The target is a thioredoxin family protein from Anaerolinea thermolimosa.

Target sequence: MNVKILGSGCASCKSMYNDVTRIVARNGWEVEVEYIQDLEKILAYGVMATPVLVVDEKVAMLGRRGSSKIERVLREAIKMQIS

Starting antibody Fv, with heavy chain (HC) and light chain (LC) each numbered sequentially: VH: QVQLQQSGADLVRPGASVKLSCTASGFTFTSFIVHWVKQRPEQGLEWIGRIISGSGSTKYAPKFQDKATLTADTSSNTAYLQLSSLTSEDTAVYYCGRIFIIPSWGQGTTLTVSS VL: DIVMTQSQKLMSTSVGDRVSITCKASQIINNSVAWYQQKPGQSPKPLIYLATERYTGVPDRFTGSGSGTDFTLTINNVQSDDLADYFCLQFQSTLRTFGAGTKLELK

Predicted starting complex, target first:
Amino acid sequence: MNVKILGSGCASCKSMYNDVTRIVARNGWEVEVEYIQDLEKILAYGVMATPVLVVDEKVAMLGRRGSSKIERVLREAIKMQIS
Amino acid sequence: QVQLQQSGADLVRPGASVKLSCTASGFTFTSFIVHWVKQRPEQGLEWIGRIISGSGSTKYAPKFQDKATLTADTSSNTAYLQLSSLTSEDTAVYYCGRIFIIPSWGQGTTLTVSS
Amino acid sequence: DIVMTQSQKLMSTSVGDRVSITCKASQIINNSVAWYQQKPGQSPKPLIYLATERYTGVPDRFTGSGSGTDFTLTINNVQSDDLADYFCLQFQSTLRTFGAGTKLELK
């Protein structure tokens, strides 16, 4: 599973990246995490604002949410790949 | 609880190729992520690259692009590092490590390239 | 390539001391730094990720700090078991790079 955070470098963007990284690290999940700041790459996803959470090339979350919500989204994505 | 078991020490001649292995035990993965790291006493740790077994996707550090080939066998939970055209500079301990930030490491494989 | 520089190759200390090991990135990498401990004949062990977060089981006397380009691993109340090599890693880039390491030894 590949997880990308699309972010301009703002506080909310860094916060989402830190939350995702912490969640993945603490759970030991088979996930690669990337922080994408390149504007052309971000615009290619068709999003109007950052931060954005992308899971396996699909937008999974728009805007910063709480870490428990991020964890639920990631667990569901991992569960879908296992079954 | 996941353990990484690396292949045993190897002694090879210059110009040869070698294939090092790293096997994850404790469960079955549909896809797994393995990093490879080279360690020499005076050079420290050098990241070689990583492979994602499910997709076969690889990424290499530029200095290893023409030296190293990463492969994986998902059915056996085994990742491989092949090193070609061996020289004395390839004498090192090679580690495999798991996942995004590499919290888990194998025991290391000592490779000796002797003339 | 993001170069990680550990300017201190060797540090001598005494049990009970406070030691600070530095790591400097060649460009801004936010908090994307991890720290590892390695004892002779052993593989690296994880200490810190995201510059400040301890892995489970890492004693509180290990603390990480810094952001941007300048990062520090601080060991408070050094124990004899803490004598090892310490490496930083940047993971901002898919192309991982390590610092050259700092050896901590007892006076």
């Amino acid at each position: 599973m590949n997880v990308k955070i699309l972010g301009s470098g703002c506080a909310s963007c860094k916060s989402m990246y830190n939350d995702v990284t912490r969640i993945v690290a603490r759970n030991g999940w088979e996930v690669e995490v990337e922080y994408i700041q390149d504007l052309e790459k971000i615009l290619a996803y068709g999003v109007m604002a950052t931060p954005v959470l992308v899971v396996d090339e699909k937008v999974a979350m728009l805007g910063r949410r709480g870490s428990s919500k991020i964890e639920r989204v990631l667990r569901e994505a991992i569960k879908m790949q296992i079954s | 609880q996941v353990q990484l078991q690396q292949s045993g020490a190897d002694l090879v001649r210059p110009g040869a190729s070698v294939k090092l292995s790293c096997t994850a035990s404790g469960f079955t993965f549909t896809s797994f992520i393995v990093h490879w790291v080279k360690q020499r006493p005076e050079q420290g740790l050098e990241w070689i690259g990583r492979i994602i077994s499910g997709s076969g996707s690889t990424k290499y550090a530029p200095k290893f692009q023409d030296k190293a080939t990463l492969t994986a066998d998902t059915s056996s939970n085994t990742a491989y590092l092949q090193l070609s055209s061996l020289t004395s500079e390839d004498t090192a301990v090679y580690y495999c490590g798991r996942i995004f930030i590499i919290p888990s490491w194998g025991q290391g494989t000592t490779l000796t390239v002797s003339s | 390539d993001i170069v990680m520089t550990q300017s201190q190759k060797l540090m001598s200390t005494s049990v009970g001391d406070r030691v600070s090991i530095t790591c400097k990135a060649s460009q801004i990498i936010n908090n994307s730094v991890a720290w590892y401990q390695q004892k002779p004949g052993q593989s690296p062990k994880p200490l810190i990720y995201l510059a400040t977060e301890r892995y489970t089981g890492v004693p509180d006397r290990f603390t990480g700090s810094g952001s941007g380009t300048d990062f520090t691993l601080t060991i408070n109340n050094v124990q004899s078991d803490d004598l090892a090599d310490y490496f930083c890693l940047q993971f901002q880039s898919t192309l991982r790079t390590f610092g050259a390491g700092t050896k901590l030894e007892l006076k």

All structures and binding outcomes here are computed predictions, not laboratory measurements.

## Trial 1: LC Asn30Trp

Introduced into this binder, LC Asn30Trp is predicted to be a neutral change for binding. The CDR-L1 asparagine only grazes target Lys14, Tyr35 and Gln37, whereas the indole rests against Gly9, Lys14 and Tyr35. There is room for bulk here, but this ring brings no clear benefit, and the starting design remains the running best.

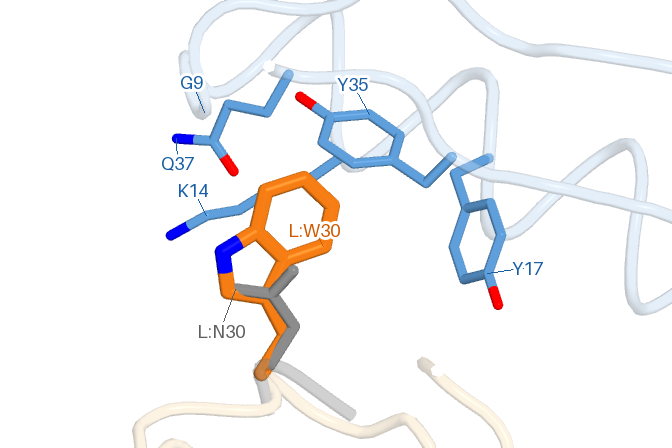
LC Asn30Trp near target Lys14 and Tyr35, with the old side chain gray, the new one orange and target residues blue. The close-ups each come from a single predicted structure, whose polar contacts are dashed; the text follows the consensus of the predictions, so the two can differ.

## Trial 2: HC Phe100Thr and LC Leu50Val

When HC Phe100Thr and LC Leu50Val enter the running best, predicted binding declines sharply. Originally, the CDR-H3 phenylalanine lies against target Thr21 and Val33, and the CDR-L2 leucine against Asn18 and Thr21. The variant cannot be placed reliably. Shrinking both may leave Thr21 poorly covered, and the pair is dropped.

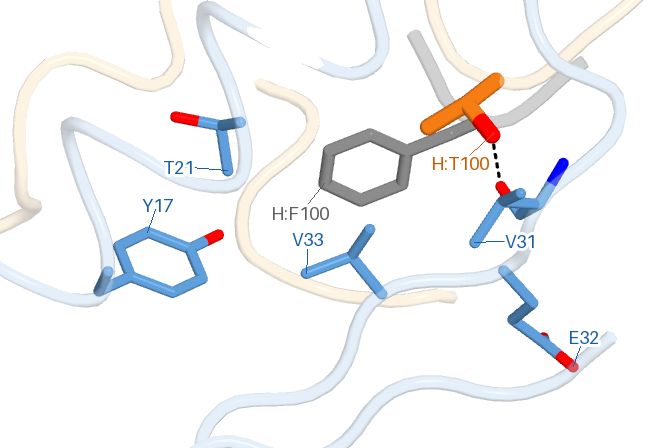
HC Phe100Thr with target Tyr17, Thr21 and Val33.

## Trial 3: HC Ile99Leu

With HC Ile99Leu, the binder is predicted to grip the target better. This CDR-H3 residue trades contact with target Gly28 and Trp29 for Gly28 and Glu30, while LC Asn30 gains contact with Tyr17. Moving the branch away from the backbone probably suits the contour of this target loop. The variant becomes the running best.

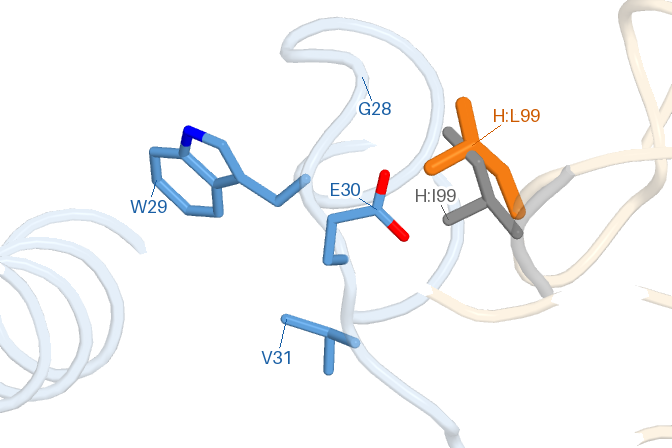
HC Ile99Leu beside target Gly28, Trp29 and Glu30.

## Trial 4: HC Ile101His

For the HC Ile101His variant, the computed strength of binding shrinks greatly. The CDR-H3 isoleucine only brushes target Thr21 and Ala25, yet histidine leaves the model without a dependable binding orientation. Such light contacts do not explain the loss, though a polar ring may disturb the loop. Isoleucine stays.

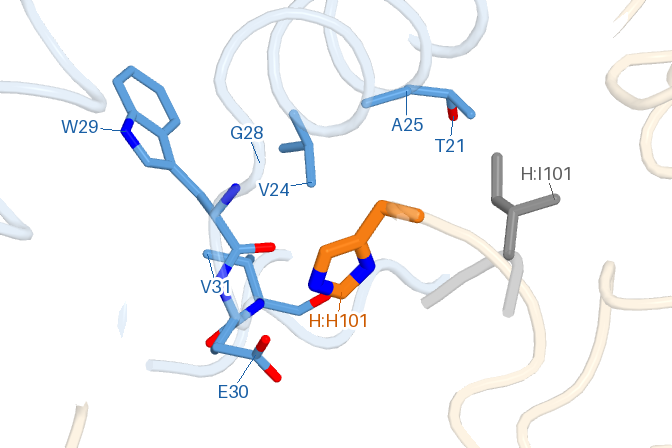
HC Ile101His near target Thr21, Ala25 and Gly28.

## Trial 5: LC Tyr49Trp and Leu50Ser

Under LC Tyr49Trp and Leu50Ser, the modelled interface becomes far weaker. Framework Tyr49 had lain against Arg22 and Ala25 of the target helix, and Leu50 against Asn18, Thr21 and Arg22. No convincing complex emerges. The larger ring may crowd the helix, or serine may offer too little nonpolar surface; neither change is kept.

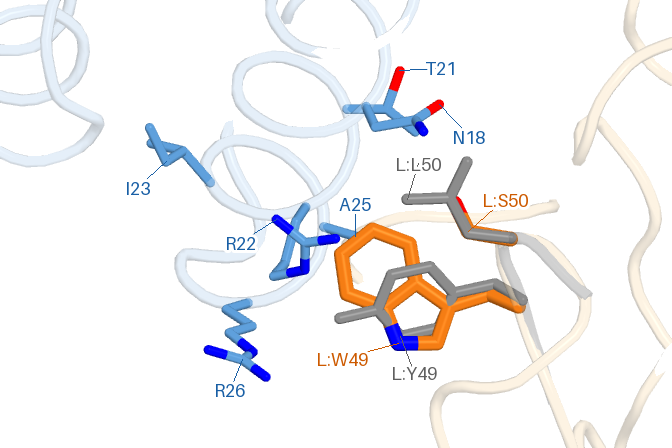
LC Tyr49Trp and Leu50Ser, laid onto the earlier design's pose, beside target Asn18, Thr21, Arg22 and Ala25.

## Trial 6: LC Asn30Leu and Leu50Val

Introduced together, LC Asn30Leu and Leu50Val are a predicted improvement for binding. Leu30 gives up asparagine's hydrogen bond to target Asn18, keeps Lys14 and Tyr17, and adds Tyr35, whose ring is a natural partner for an aliphatic side chain. Val50 narrows its contacts to Thr21, and HC Phe100 gains target Glu32.

Both changes join the running best, with the credit unresolved. Valine's acceptability here suggests that HC Phe100Thr was the main problem in trial 2.

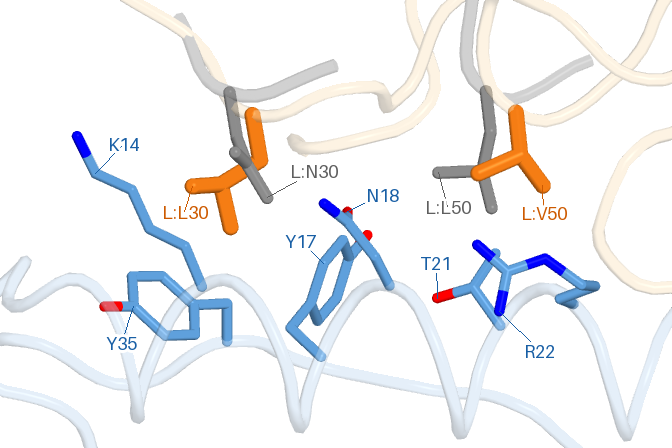
LC Asn30Leu and Leu50Val with target Lys14, Tyr17, Thr21 and Tyr35.

## Trial 7: LC Phe91Leu

When LC Phe91Leu is introduced into the running best, predicted binding falls steeply. The CDR-L3 ring had rested on target Thr21; leucine merely skims Tyr17 and Val33. The binder shifts, and HC Ile33 loses contact with target Glu30 and Val31, including its backbone hydrogen bond to Glu30. The ring seems to help seat the whole Fv, and it stays.

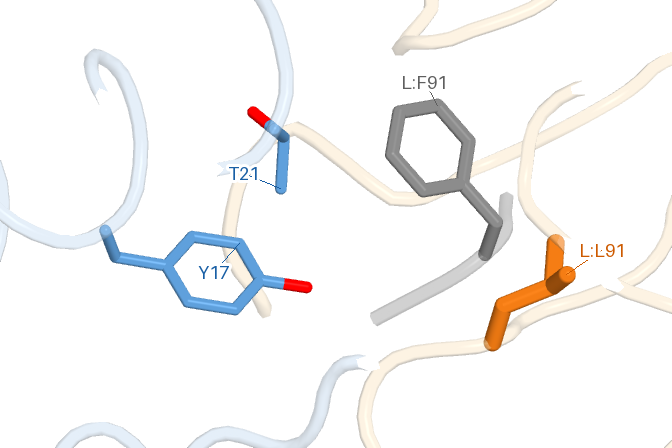
LC Phe91Leu beside target Tyr17 and Thr21.

## Trial 8: HC Ser31Leu and Phe32Ala

With HC Ser31Leu and Phe32Ala, the binder is expected to grip the target far worse. Both original CDR-H1 residues graze target Glu30. Ala32 still does, and Leu31 reaches Gln81, but HC Leu99 loses Gly28 and Glu30, and HC Phe100 loses Glu32. Perhaps the Phe32 ring supports CDR-H3. The pair is discarded.

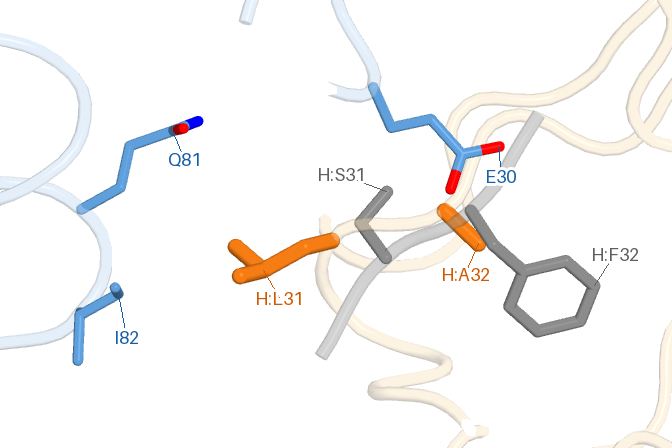
HC Ser31Leu and Phe32Ala near target Glu30, Gln81 and Ile82.

## Trial 9: HC Phe29Arg and Ile52Tyr

For the variant with HC Phe29Arg and Ile52Tyr, predicted binding strength shrinks markedly. In CDR-H1, Phe29's light touch on target Glu30 gives way to an arginine with no lasting partner. In CDR-H2, Ile52 had brushed Glu32, while tyrosine lies against Met1 and hydrogen bonds to its backbone. LC Tyr49 loses target Arg22. A bond to a potentially mobile chain end may be poor compensation, and neither change survives.

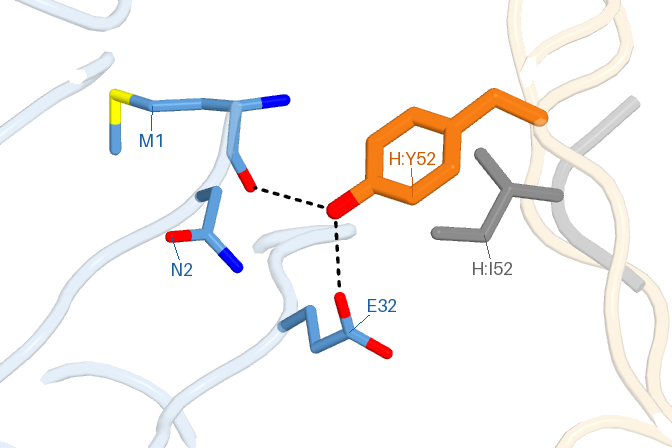
HC Ile52Tyr with target Met1, Asn2 and Glu32.

## Trial 10: HC Phe29Tyr and LC Phe91Val

Under HC Phe29Tyr and LC Phe91Val, the computed interface becomes weaker. Tyr29 extends phenylalanine's marginal contact to cover target Trp29, Glu30 and Ile82, but Val91 leaves Thr21 and only skims Tyr17 and Val33. The binder moves, pulling HC Leu99 off the target loop. The resemblance to trial 7 points toward the missing LC ring, although tyrosine's effect is not isolated. Both are dropped.

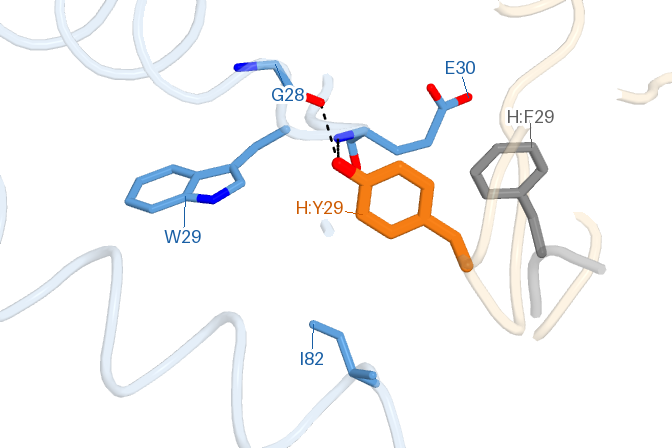
HC Phe29Tyr beside target Trp29, Glu30 and Ile82.

## Trial 11: HC Ser31Leu and Ser53Ala

Introduced into this binder, HC Ser31Leu and Ser53Ala are a large predicted setback. Position 31 moves from grazing target Glu30 to contacting Gln81 and Ile82, while position 53 in CDR-H2 has no persistent target contact either way. The binder shifts, and HC Leu99 again loses Gly28 and Glu30. The contacts do not reveal which change is responsible, and the running best stands.

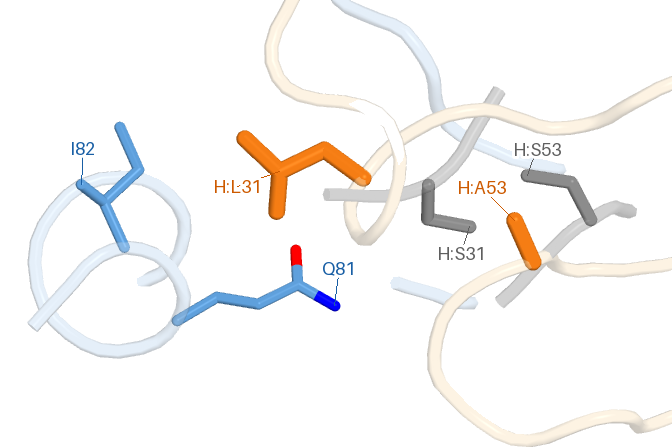
HC Ser31Leu and Ser53Ala with target Gln81 and Ile82.

## Trial 12: LC Glu53Lys and Thr94Val

When LC Glu53Lys and Thr94Val are introduced, modelled binding declines severely. Glu53 in CDR-L2 had formed a salt bridge with target Arg22; lysine finds no steady partner and is probably repelled by this basic patch. In CDR-L3, Val94 reaches target Glu32 and Glu34, which threonine did not, but cannot complement their charge. The binder shifts and HC Leu99 loses its hold. Neither change is retained.

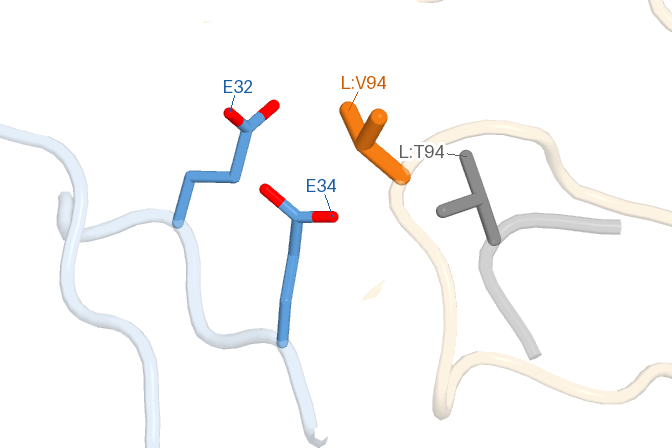
LC Thr94Val beside target Glu32 and Glu34.

## Trial 13: HC Ser31Leu and LC Ile29Leu

With HC Ser31Leu and LC Ile29Leu, the binder is predicted to grip the target better. This time Leu31 spans target Glu30 and Gln81, and HC Phe32 closes in on Glu30. LC position 29 makes no sustained target contact before or after, but nearby LC Asn31 gains hydrogen bonds with target Asn18, suggesting that CDR-L1 settles differently. LC Ser32 loses its hydrogen bond to Tyr17, and LC Tyr49 its contact with Arg22.

Both changes enter the running best. Given trials 8 and 11, the effect of HC Leu31 appears to depend on what accompanies it.

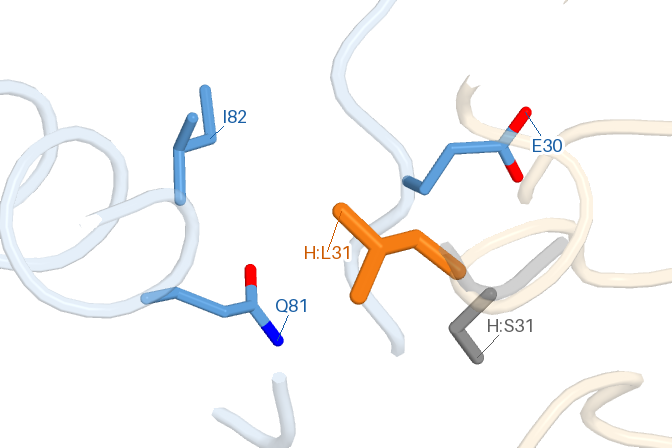
HC Ser31Leu with target Glu30, Gln81 and Ile82.

## Trial 14: HC Gly54Tyr and Ile101His

For the variant with HC Gly54Tyr and Ile101His, expected binding strength shrinks drastically. Tyr54 in CDR-H2 grazes target Met1 and Gln81, where glycine had no steady contact. His101 exchanges isoleucine's light touch on Ala25 for contact with Gly28 and a hydrogen bond to the Trp29 backbone. However, HC Leu99 loses Gly28 and Glu30, and HC Leu31 loses Glu30. Histidine may displace better packing, consistent with trial 4. Both changes are dropped.

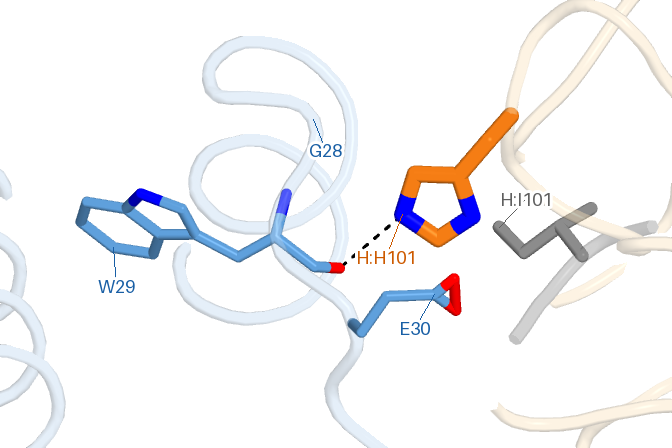
HC Ile101His beside target Gly28, Trp29 and Glu30, with the old binder laid onto the new pose.

## Trial 15: LC Asn31Gly and Val50Leu

Under LC Asn31Gly and Val50Leu, the predicted interface becomes much weaker. Asn31 had hydrogen bonded to target Asn18 and Thr21, and glycine preserves none of this. Val50 had fitted against Thr21 and Arg22, whereas leucine only brushes them and Ala25. HC Leu31 and Leu99 also lose Glu30. Since earlier running bests accommodated Leu50, the missing amide is the likelier cause. Neither change is kept.

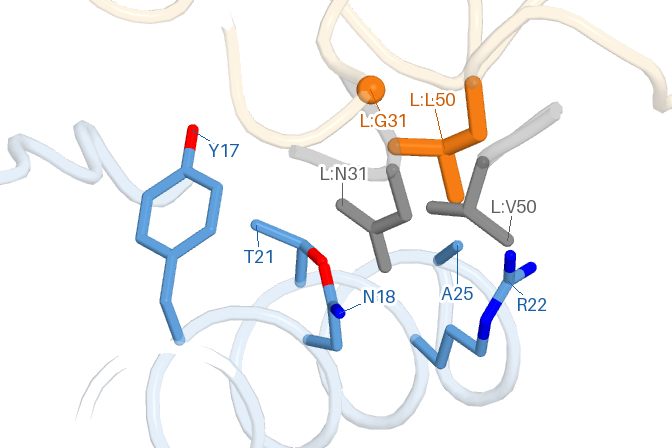
LC Asn31Gly and Val50Leu with target Asn18, Thr21, Arg22 and Ala25.

## The final design

The best design overall comes from trial 13 and carries HC Ser31Leu and Ile99Leu with LC Ile29Leu, Asn30Leu and Leu50Val. It is predicted to bind far better than the start, with a confidently modelled interface.

Final sequence: VH: QVQLQQSGADLVRPGASVKLSCTASGFTFTLFIVHWVKQRPEQGLEWIGRIISGSGSTKYAPKFQDKATLTADTSSNTAYLQLSSLTSEDTAVYYCGRLFIIPSWGQGTTLTVSS VL: DIVMTQSQKLMSTSVGDRVSITCKASQILLNSVAWYQQKPGQSPKPLIYVATERYTGVPDRFTGSGSGTDFTLTINNVQSDDLADYFCLQFQSTLRTFGAGTKLELK

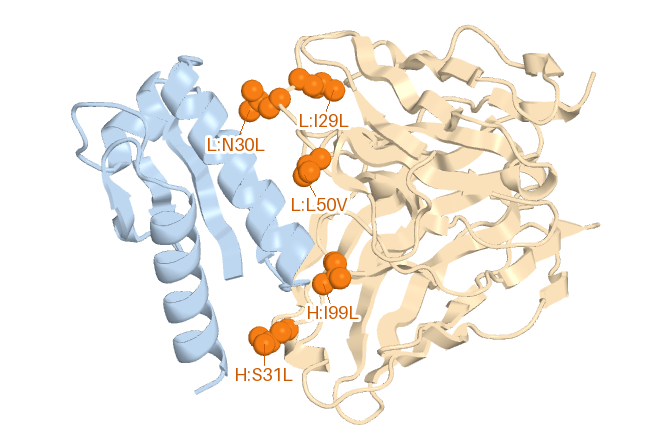
The final complex, with the target pale blue, the binder pale orange and side chains that differ from the start as orange spheres.

## What this target wants

Along the target's loop and strand from Gly28 to Val33, the predictions favor nonpolar packing from HC Leu31, Phe32, Ile33, Leu99 and Phe100. HC Ile33 adds a backbone hydrogen bond to Glu30, and HC Arg98 and Arg50 pair with Glu30 and Glu32 respectively.

Along the target helix, they favor leucine at LC 30 among Lys14, Tyr17 and Tyr35, and a hydrogen-bonding amide at LC 31 for Asn18 and Thr21. LC Phe91 and the compact Val50 cover Thr21, LC Tyr49 lies against Ala25 and Arg26, and an acid at LC 53 faces the helix's arginines.

The clearest things to avoid are histidine at HC 101 and a smaller aliphatic residue at LC 91. Evidence from paired changes also argues against removing the rings at HC 32 and 100, reversing the charge at LC 53, or losing the amide at LC 31. New peripheral contacts repeatedly fail to rescue predicted binding when HC Leu99 leaves Gly28 and Glu30.